# Changing a nanobody against an HTH cro/C1-type domain-containing protein

The starting design was a 113-residue nanobody set against helices and adjoining loops of an HTH cro/C1-type domain-containing protein.

Target: MGTKSARKIFSENLQRLMRNKNVDQKELAEAIGVTQPTISNWIKEVKYPRIKRIQTLADYFNVPKSELTEENFVVSKNQIAAHITPDVTEDEMREIINFIEYIKSKRNSDK

Starting nanobody: QVQLQESGGGLVQPGGSLRLSCAASGTIIEYRNMGWYRQAPGKERELVASILRGNNLIYAESVEGRFTISRDNVKNTLYLQMNSLKPEDTAMYYCRDRDSHSWGQGTQVTVSS

Co-folded model of the target and the binder:
């Protein structure tokens, strides 16, 4: 599909997910039970994680494995619903809904 | 607001057992990356055990085989079962929600003869 290697796709997705969750390599390594050099090797495209590690990362970030392994993920209503799990607090849900409405209204207002 | 309240610490003899509890509110621990940490006097806080979303379990080498992390999703409570306790396990034990970076106030475990 894209011209990027599987290692580059994984590295870019991993770094994006880490930024979104505000976790550094040390915290991620501790959380999933690997060494920090292991995380660094994934980011530097030196290695590619085994399927068990990909599943552990997907669970940790609360995303489907494809959000780590595939380049052109398209956010769909199903993917949005999967991110809104029962652990989302009432206040967080309210902010999400407000932001969705803001985005929708910005499209109409900025024309 | 996530709030975590630890309990179940105390004084125990070497070889004994304790079960720590962490009652959570403001979060649903079933869907969170949770952990137990400990800090002995003069030392840095260290990971003891984690339970990830999807129930992947991770233990520090020093406690593997002796400690068991688990959660009760009905009571929204995280547990640490500590068996075969050693003096080296003496520390303040903390519950953590890794997703919100929230900590409890801690419960003291003291293992001494």
């Amino acid at each position: 599909m894209g011209t990027k290697s599987a290692r580059k796709i994984f590295s870019e997705n991993l770094q994006r997910l880490m930024r979104n969750k505000n976790v550094d390599q040390k915290e991620l390594a501790e959380a999933i039970g690997v060494t920090q050099p292991t995380i660094s090797n994934w980011i530097k495209e030196v290695k590619y994680p085994r399927i068990k590690r990909i599943q552990t990362l997907a669970d940790y970030f609360n995303v489907p494995k494809s959000e780590l392994t595939e380049e052109n993920f398209v956010v769909s209503k199903n993917q949005i619903a999967a991110h809104i799990t029962p652990d989302v607090t009432e206040d967080e849900m309210r902010e999400i809904i407000n932001f969705i409405e803001y985005i929708k209204s910005k499209r109409n207002s900025d024309k | 607001q996530v709030q975590l309240q630890e309990s179940g610490g105390g004084l125990v003899q070497p070889g004994g057992s304790l079960r720590l509890s962490c009652a959570a509110s403001g979060t649903i621990i079933e869907y969170r990356n949770m952990g137990w940490y400990r800090q002995a006097p003069g030392k840095e806080r260290e990971l003891v055990a984690s339970i990830l979303r999807g129930n992947n379990l991770i233990y520090a080498e020093s406690v593997e085989g002796r400690f068991t992390i688990s959660r009760d999703n009905v009571k929204n409570t995280l547990y640490l079962q500590m068996n075969s306790l050693k003096p080296e396990d003496t520390a303040m034990y903390y519950c953590r929600d890794r997703d919100s970076h929230s900590w409890g106030q801690g419960t003291q475990v003291t293992v001494s003869s």

Numbering runs sequentially along each chain, not by an antibody scheme. All structures and outcomes here were computed rather than measured, and real binding may differ.

In CDR3, R96 and R98 formed salt bridges with target E27, R98 also reached target E30, and D99 paired with target K21. N33 in CDR1 met target Y60. In CDR2, L52 and I58 rested against target I32, while R53 hydrogen-bonded to the backbone of target D59 and Y60. Framework residues Y37 and L47 covered target E30.

## Trial 1: L52I + G54F + I58R

L52I + G54F + I58R came out far behind the starting design in the prediction. These CDR2 changes reshaped one hydrophobic contact with target I32, replaced another with a charge, and put a ring where glycine had skimmed target D59. The variant could not be placed reliably, and any of them might have been responsible.

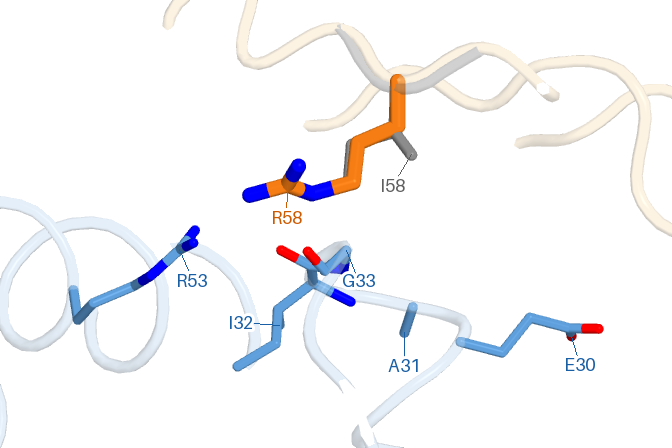
I58R overlaid on the earlier pose near target I32 and G33, with the old side chain gray, the new one orange and target residues blue. The close-ups each come from a single predicted structure, whose polar contacts are dashed; the description keeps to bonds found in a majority of the models.

## Trial 2: I28S + R32L + R98Y

I28S + R32L + R98Y was about level with the start by the score and was not kept. Binder positions 28 and 32 had no steady contact before or after. Y98 gave up arginine's salt bridges to target E27 and E30 and lay against target A31 and Y60. Binder S50 gained a hydrogen bond to the target A31 backbone, while Y37 lost its bond to target E30.

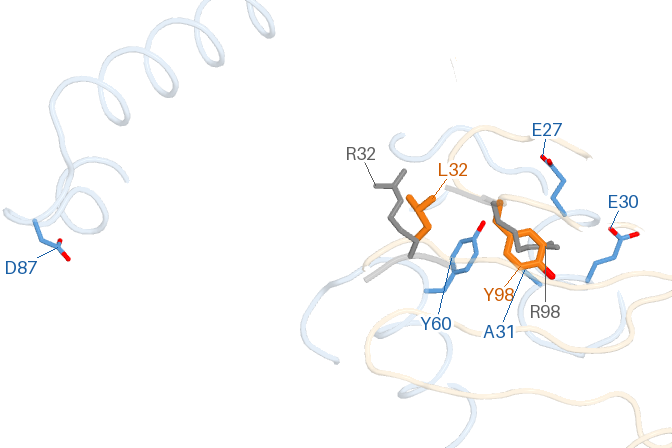
R98Y and R32L, with target E27, E30, A31 and Y60.

## Trial 3: R96T + D99E + H101F

R96T + D99E + H101F gave a large predicted loss. Threonine could not reproduce the salt bridge to target E27, glutamate lengthened the partner of target K21, and phenylalanine replaced a histidine that had only brushed the target. No dependable pose emerged to separate these effects.

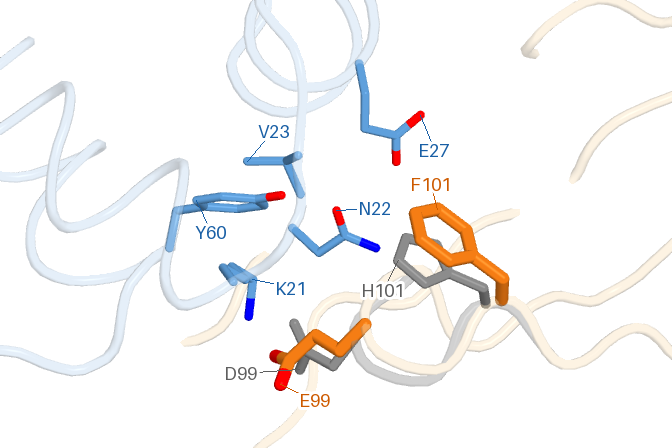
D99E and H101F overlaid on the earlier pose near target K21, N22 and V23.

## Trial 4: Y31F + N33R + R96M

For Y31F + N33R + R96M, the predicted effect was strongly negative. Y31 had no steady contact, but N33 had bonded to the target Y60 backbone and R96 had paired with target E27. Crowding at 33 or the lost charge at 96 could explain the uncertain placement.

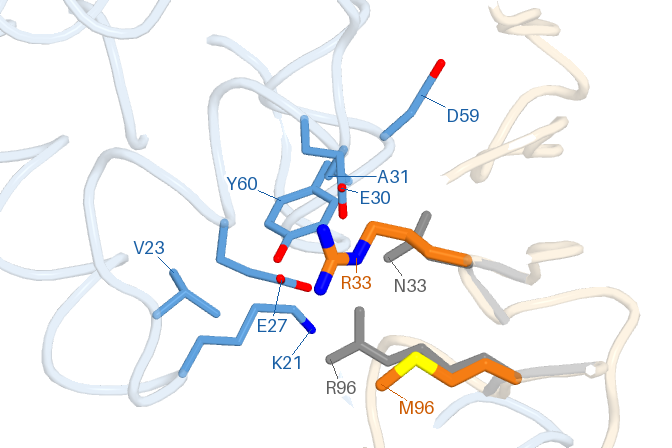
N33R and R96M overlaid on the earlier pose near target E27 and Y60.

## Trial 5: Y31V + R96N

Y31V + R96N was far inferior by the score, with no trustworthy pose. Only R96 had held a steady contact, so losing its salt bridge to target E27 was a likely cause, although Y31 might have supported the shape of CDR1.

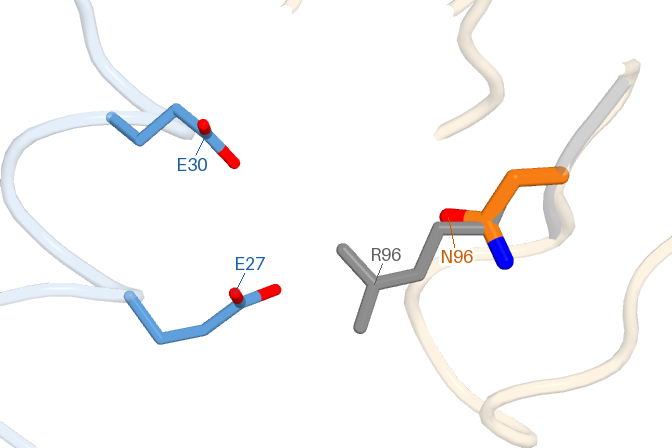
R96N overlaid on the earlier pose near target E27 and E30.

## Trial 6: Y31H + N33F + R53Q

Y31H + N33F + R53Q fell far behind in the prediction. Glutamine removed a positive charge near target K21, which might seem helpful, but R53 had also bonded to the backbone of target D59 and Y60. Phenylalanine added bulk beside target Y60 without asparagine's hydrogen-bonding ability. The binder's position was left unresolved.

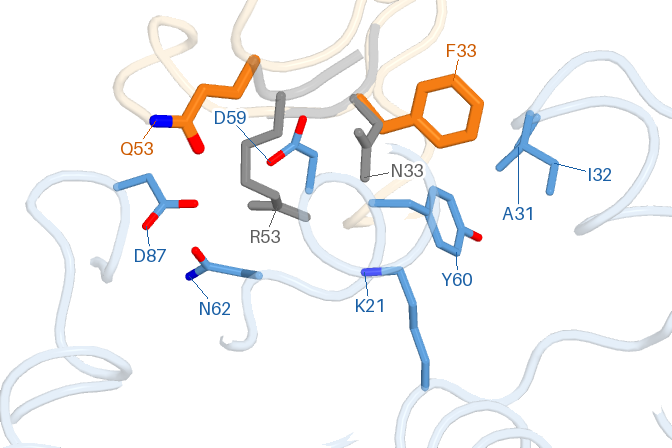
R53Q and N33F overlaid on the earlier pose near target K21, D59, Y60 and N62.

## Trial 7: Y31H + R32K + I58F

Y31H + R32K + I58F produced a clear predicted loss. Of the replaced residues, only I58 had steadily touched the target, at I32 and G33. A rigid ring may have fitted there less well, but the pose was too uncertain to tell.

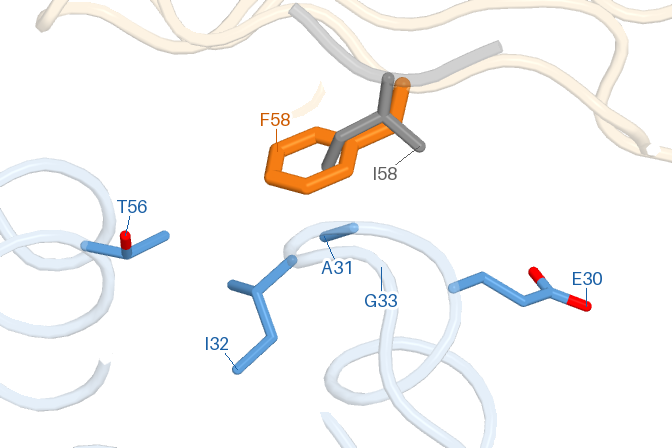
I58F, with target A31, I32 and G33.

## Trial 8: I28K + N33V + I58S

The predicted effect of I28K + N33V + I58S was heavily negative, and no convincing complex formed. I28 had no steady contact to lose. Valine lacked the polar group N33 had offered target Y60, while serine removed most of the hydrophobic surface facing target I32.

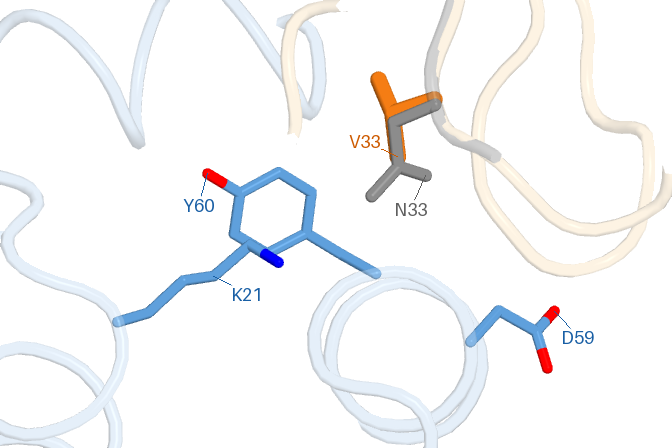
N33V overlaid on the earlier pose near target D59 and Y60.

## Trial 9: I28L + G54D + D99G

I28L + G54D + D99G was much inferior by the score. D99G removed the salt bridge to target K21, and G54D put an acid near target D59, where repulsion was plausible. Without a reliable pose, neither explanation could be confirmed.

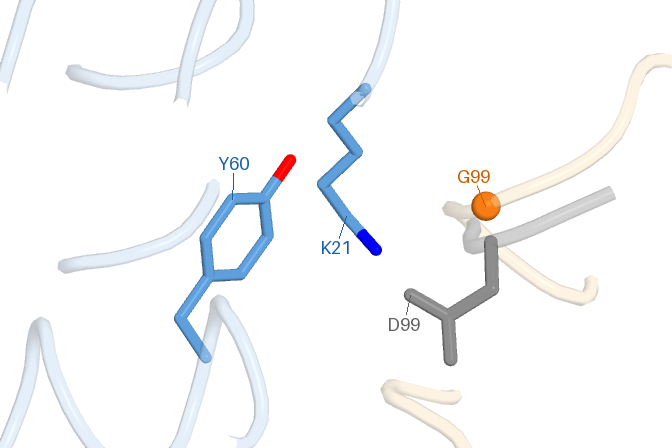
D99G overlaid on the earlier pose near target K21 and Y60.

## Trial 10: G26L + R96E

G26L + R96E brought a large predicted loss and an uncertain pose. G26 had no steady target contact, whereas R96E reversed the charge facing target E27. Together with the other replacements of R96, this suggested a need for positive charge there.

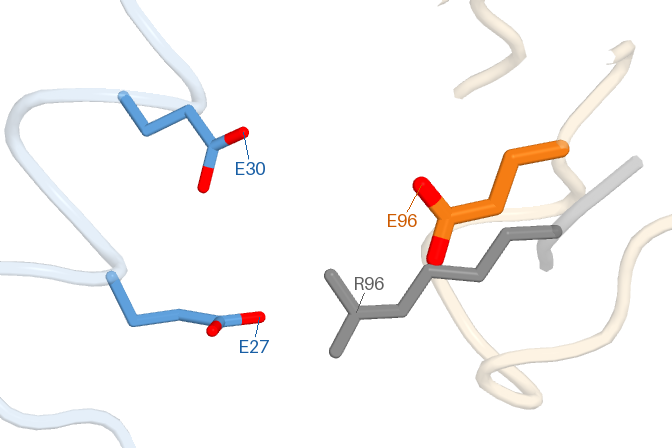
R96E, with target E27 and E30.

## Trial 11: I28T + R98Y

I28T + R98Y came out roughly even in the prediction, so the start remained the best design so far. Position 28 still had no steady contact. Y98 again exchanged salt bridges for contact with target A31 and Y60, while binder S50 and H101 bonded to the backbones of target A31 and K21, respectively. These gains may have offset the lost charge pairing.

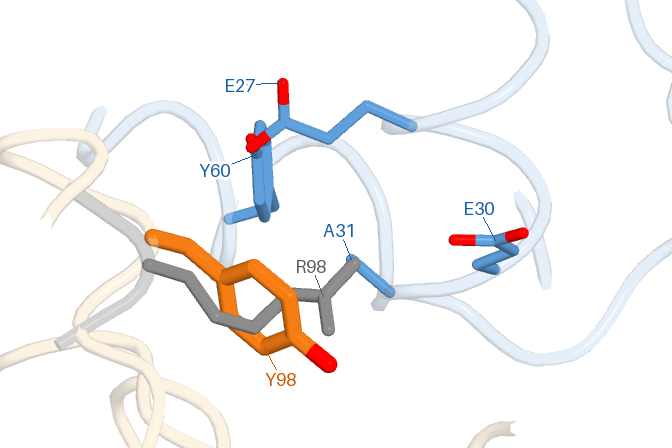
R98Y, with target E27, E30, A31 and Y60.

## Trial 12: I28Y + Y31M + N33W

I28Y + Y31M + N33W landed far behind in the prediction, with no settled placement. Only N33 had been a steady contact, and tryptophan may have been too large for its place against target Y60.

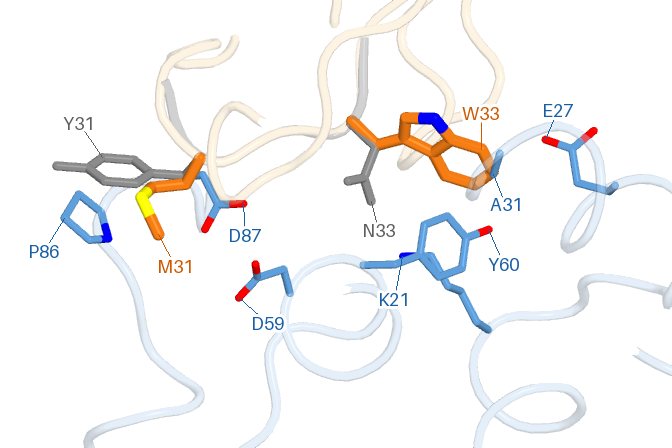
N33W and Y31M overlaid on the earlier pose near target D59, Y60 and D87.

## Trial 13: N33R + L52S + N56P

For N33R + L52S + N56P, the predicted loss was large. The changes added bulk at target Y60, cut back the leucine against target I32, and removed the side chain that had hydrogen-bonded to target T56. Proline might also have distorted CDR2, but no credible pose was available to show it.

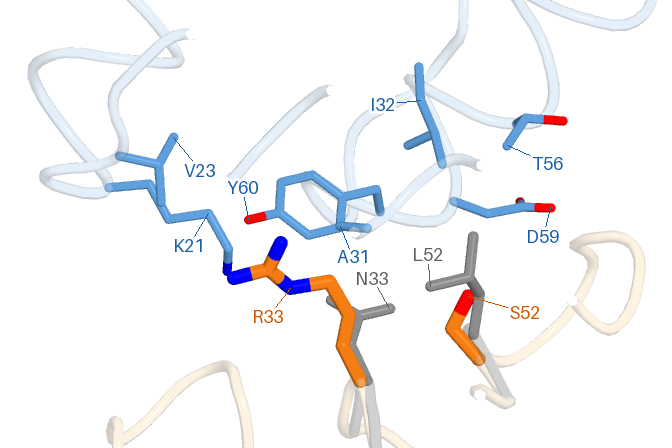
N33R and L52S overlaid on the earlier pose near target I32, D59 and Y60.

## Trial 14: N33S + R98Y

N33S + R98Y came out ahead in the prediction and became the best design so far. S33 bonded to the backbone of target D59 instead of Y60, and Y98 again lay against target A31 and Y60.

The pose shifted. Binder L52 reached target Y60, S50 bonded to the target A31 backbone, and framework E44 formed a salt bridge with target K26. Binder Y37 and L47 lost contacts with target E30. Since the earlier R98Y variants had only tied, the smaller serine may have let the binder settle around the tyrosine, though N33S was never tested alone.

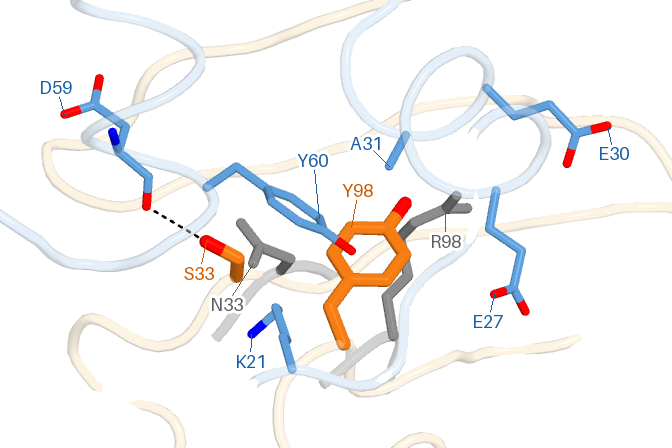
R98Y and N33S, with target A31, D59 and Y60.

## Trial 15: R53G + D99N + H101Q

R53G + D99N + H101Q gave a predicted gain over trial 14 and was carried forward. G53 gave up arginine's contacts with target N62 and made a backbone-to-backbone hydrogen bond with target D59. N99 only grazed target K21, losing the salt bridge, while Q101 kept histidine's bond to that residue's backbone.

Binder S33 now also bonded to and rested against target Y60, and Y37 returned to target E30. A closer backbone fit may have outweighed the lost side-chain contacts, but no single change could be credited.

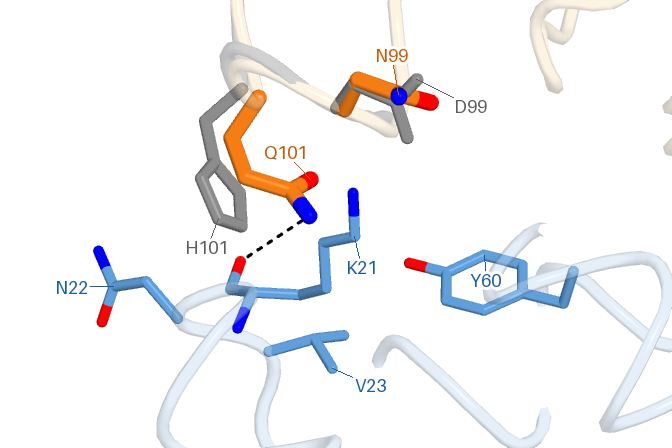
H101Q and D99N, with the old binder overlaid on the new pose near target K21, N22 and Y60.

## Trial 16: S33N + G53R + N99D

S33N + G53R + N99D was far inferior to trial 15 by the score and was dropped. All three restored starting residues. N33 made the same contacts as serine, D99 regained the salt bridge to target K21, and R53 reached target N62 but lost the backbone bond to target D59. Binder N56 and L47 lost contacts with target D59 and E30, respectively.

The contacts did not fully explain so large a fall, and a restored salt bridge was evidently no guarantee of a better prediction.

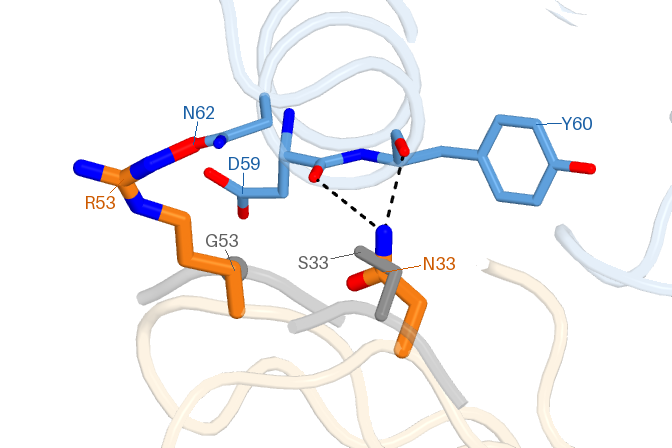
S33N and G53R, with target D59, Y60 and N62.

## Trial 17: R32N + S33A + G53R

The predicted effect of R32N + S33A + G53R was positive, and it replaced trial 15 as the best design so far. Binder position 32 still had no steady contact. A33 lost serine's hydrogen bonds but stayed against target Y60, while Y37 and L47 lost contacts with target E30.

This time R53 kept the backbone bond to target D59, added a salt bridge to it, and hydrogen-bonded to target N62 and the backbones of A58 and V63. The contrast with trial 16 suggested that arginine's value depended on its surroundings, perhaps on a small residue at binder position 33.

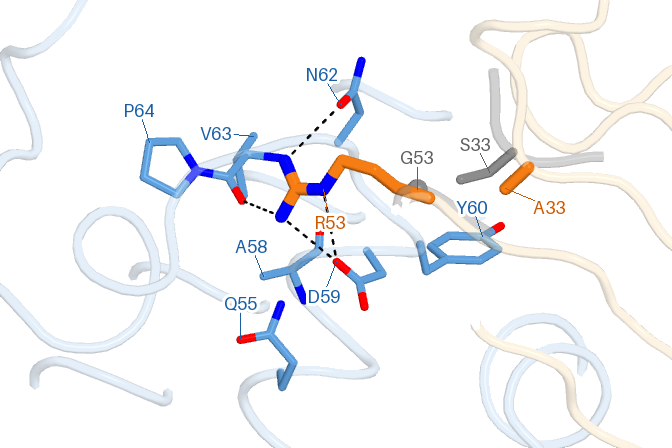
G53R and S33A, with target A58, D59, Y60, N62 and V63.

## Trial 18: S50E + L52A + R96I

S50E + L52A + R96I came out far behind trial 17 in the prediction and could not be positioned reliably. Glutamate replaced the small hydroxyl bonded to the target A31 backbone, alanine shortened the leucine against target D59 and Y60, and isoleucine removed the charge facing target E27. Each was a plausible cause.

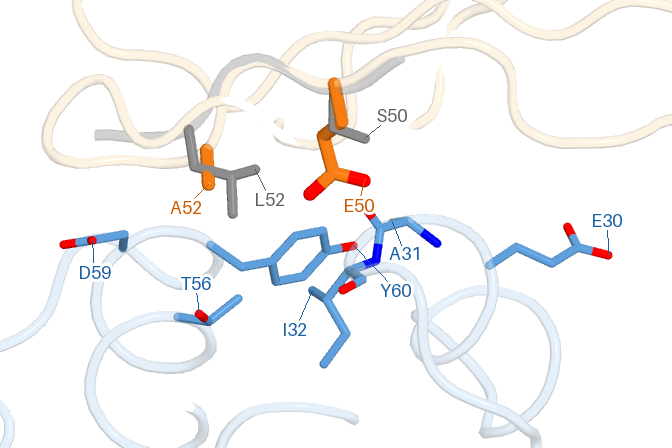
L52A and S50E overlaid on the earlier pose near target A31, D59 and Y60.

## The best design

Trial 17 gave the best design overall, far ahead of the start in the prediction, with a moderately confident interface. Its net changes were R32N + N33A + R98Y + D99N + H101Q.

Final nanobody: QVQLQESGGGLVQPGGSLRLSCAASGTIIEYNAMGWYRQAPGKERELVASILRGNNLIYAESVEGRFTISRDNVKNTLYLQMNSLKPEDTAMYYCRDYNSQSWGQGTQVTVSS

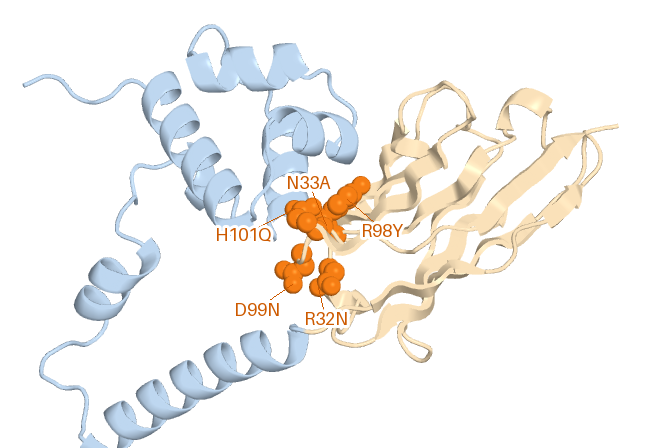
The final complex, with the target pale blue, the binder pale orange and side chains that differ from the start as orange spheres.

## What this target wants from a binder

The predictions favored surrounding target Y60 with a small residue at binder position 33, leucine at 52 and an aromatic at 98, which also covered target A31. Arginine at 53 suited target D59 and the adjoining loop when its surroundings allowed, though glycine also worked. Neutral amides at 99 and 101 hydrogen-bonded to target K21 without needing a salt bridge.

The favored design also kept R96 opposite target E27, E44 opposite target K26, a small hydroxyl at 50 for the target A31 backbone, N56 against target D59, and hydrophobic I58 against target I32.

The predictions argued against removing the positive charge at binder position 96, adding bulk at 33, or replacing L52 and I58. Every variant that altered binder Y31 also lost, despite its lack of steady contact. Because all changes came in groups, these preferences remain inferences.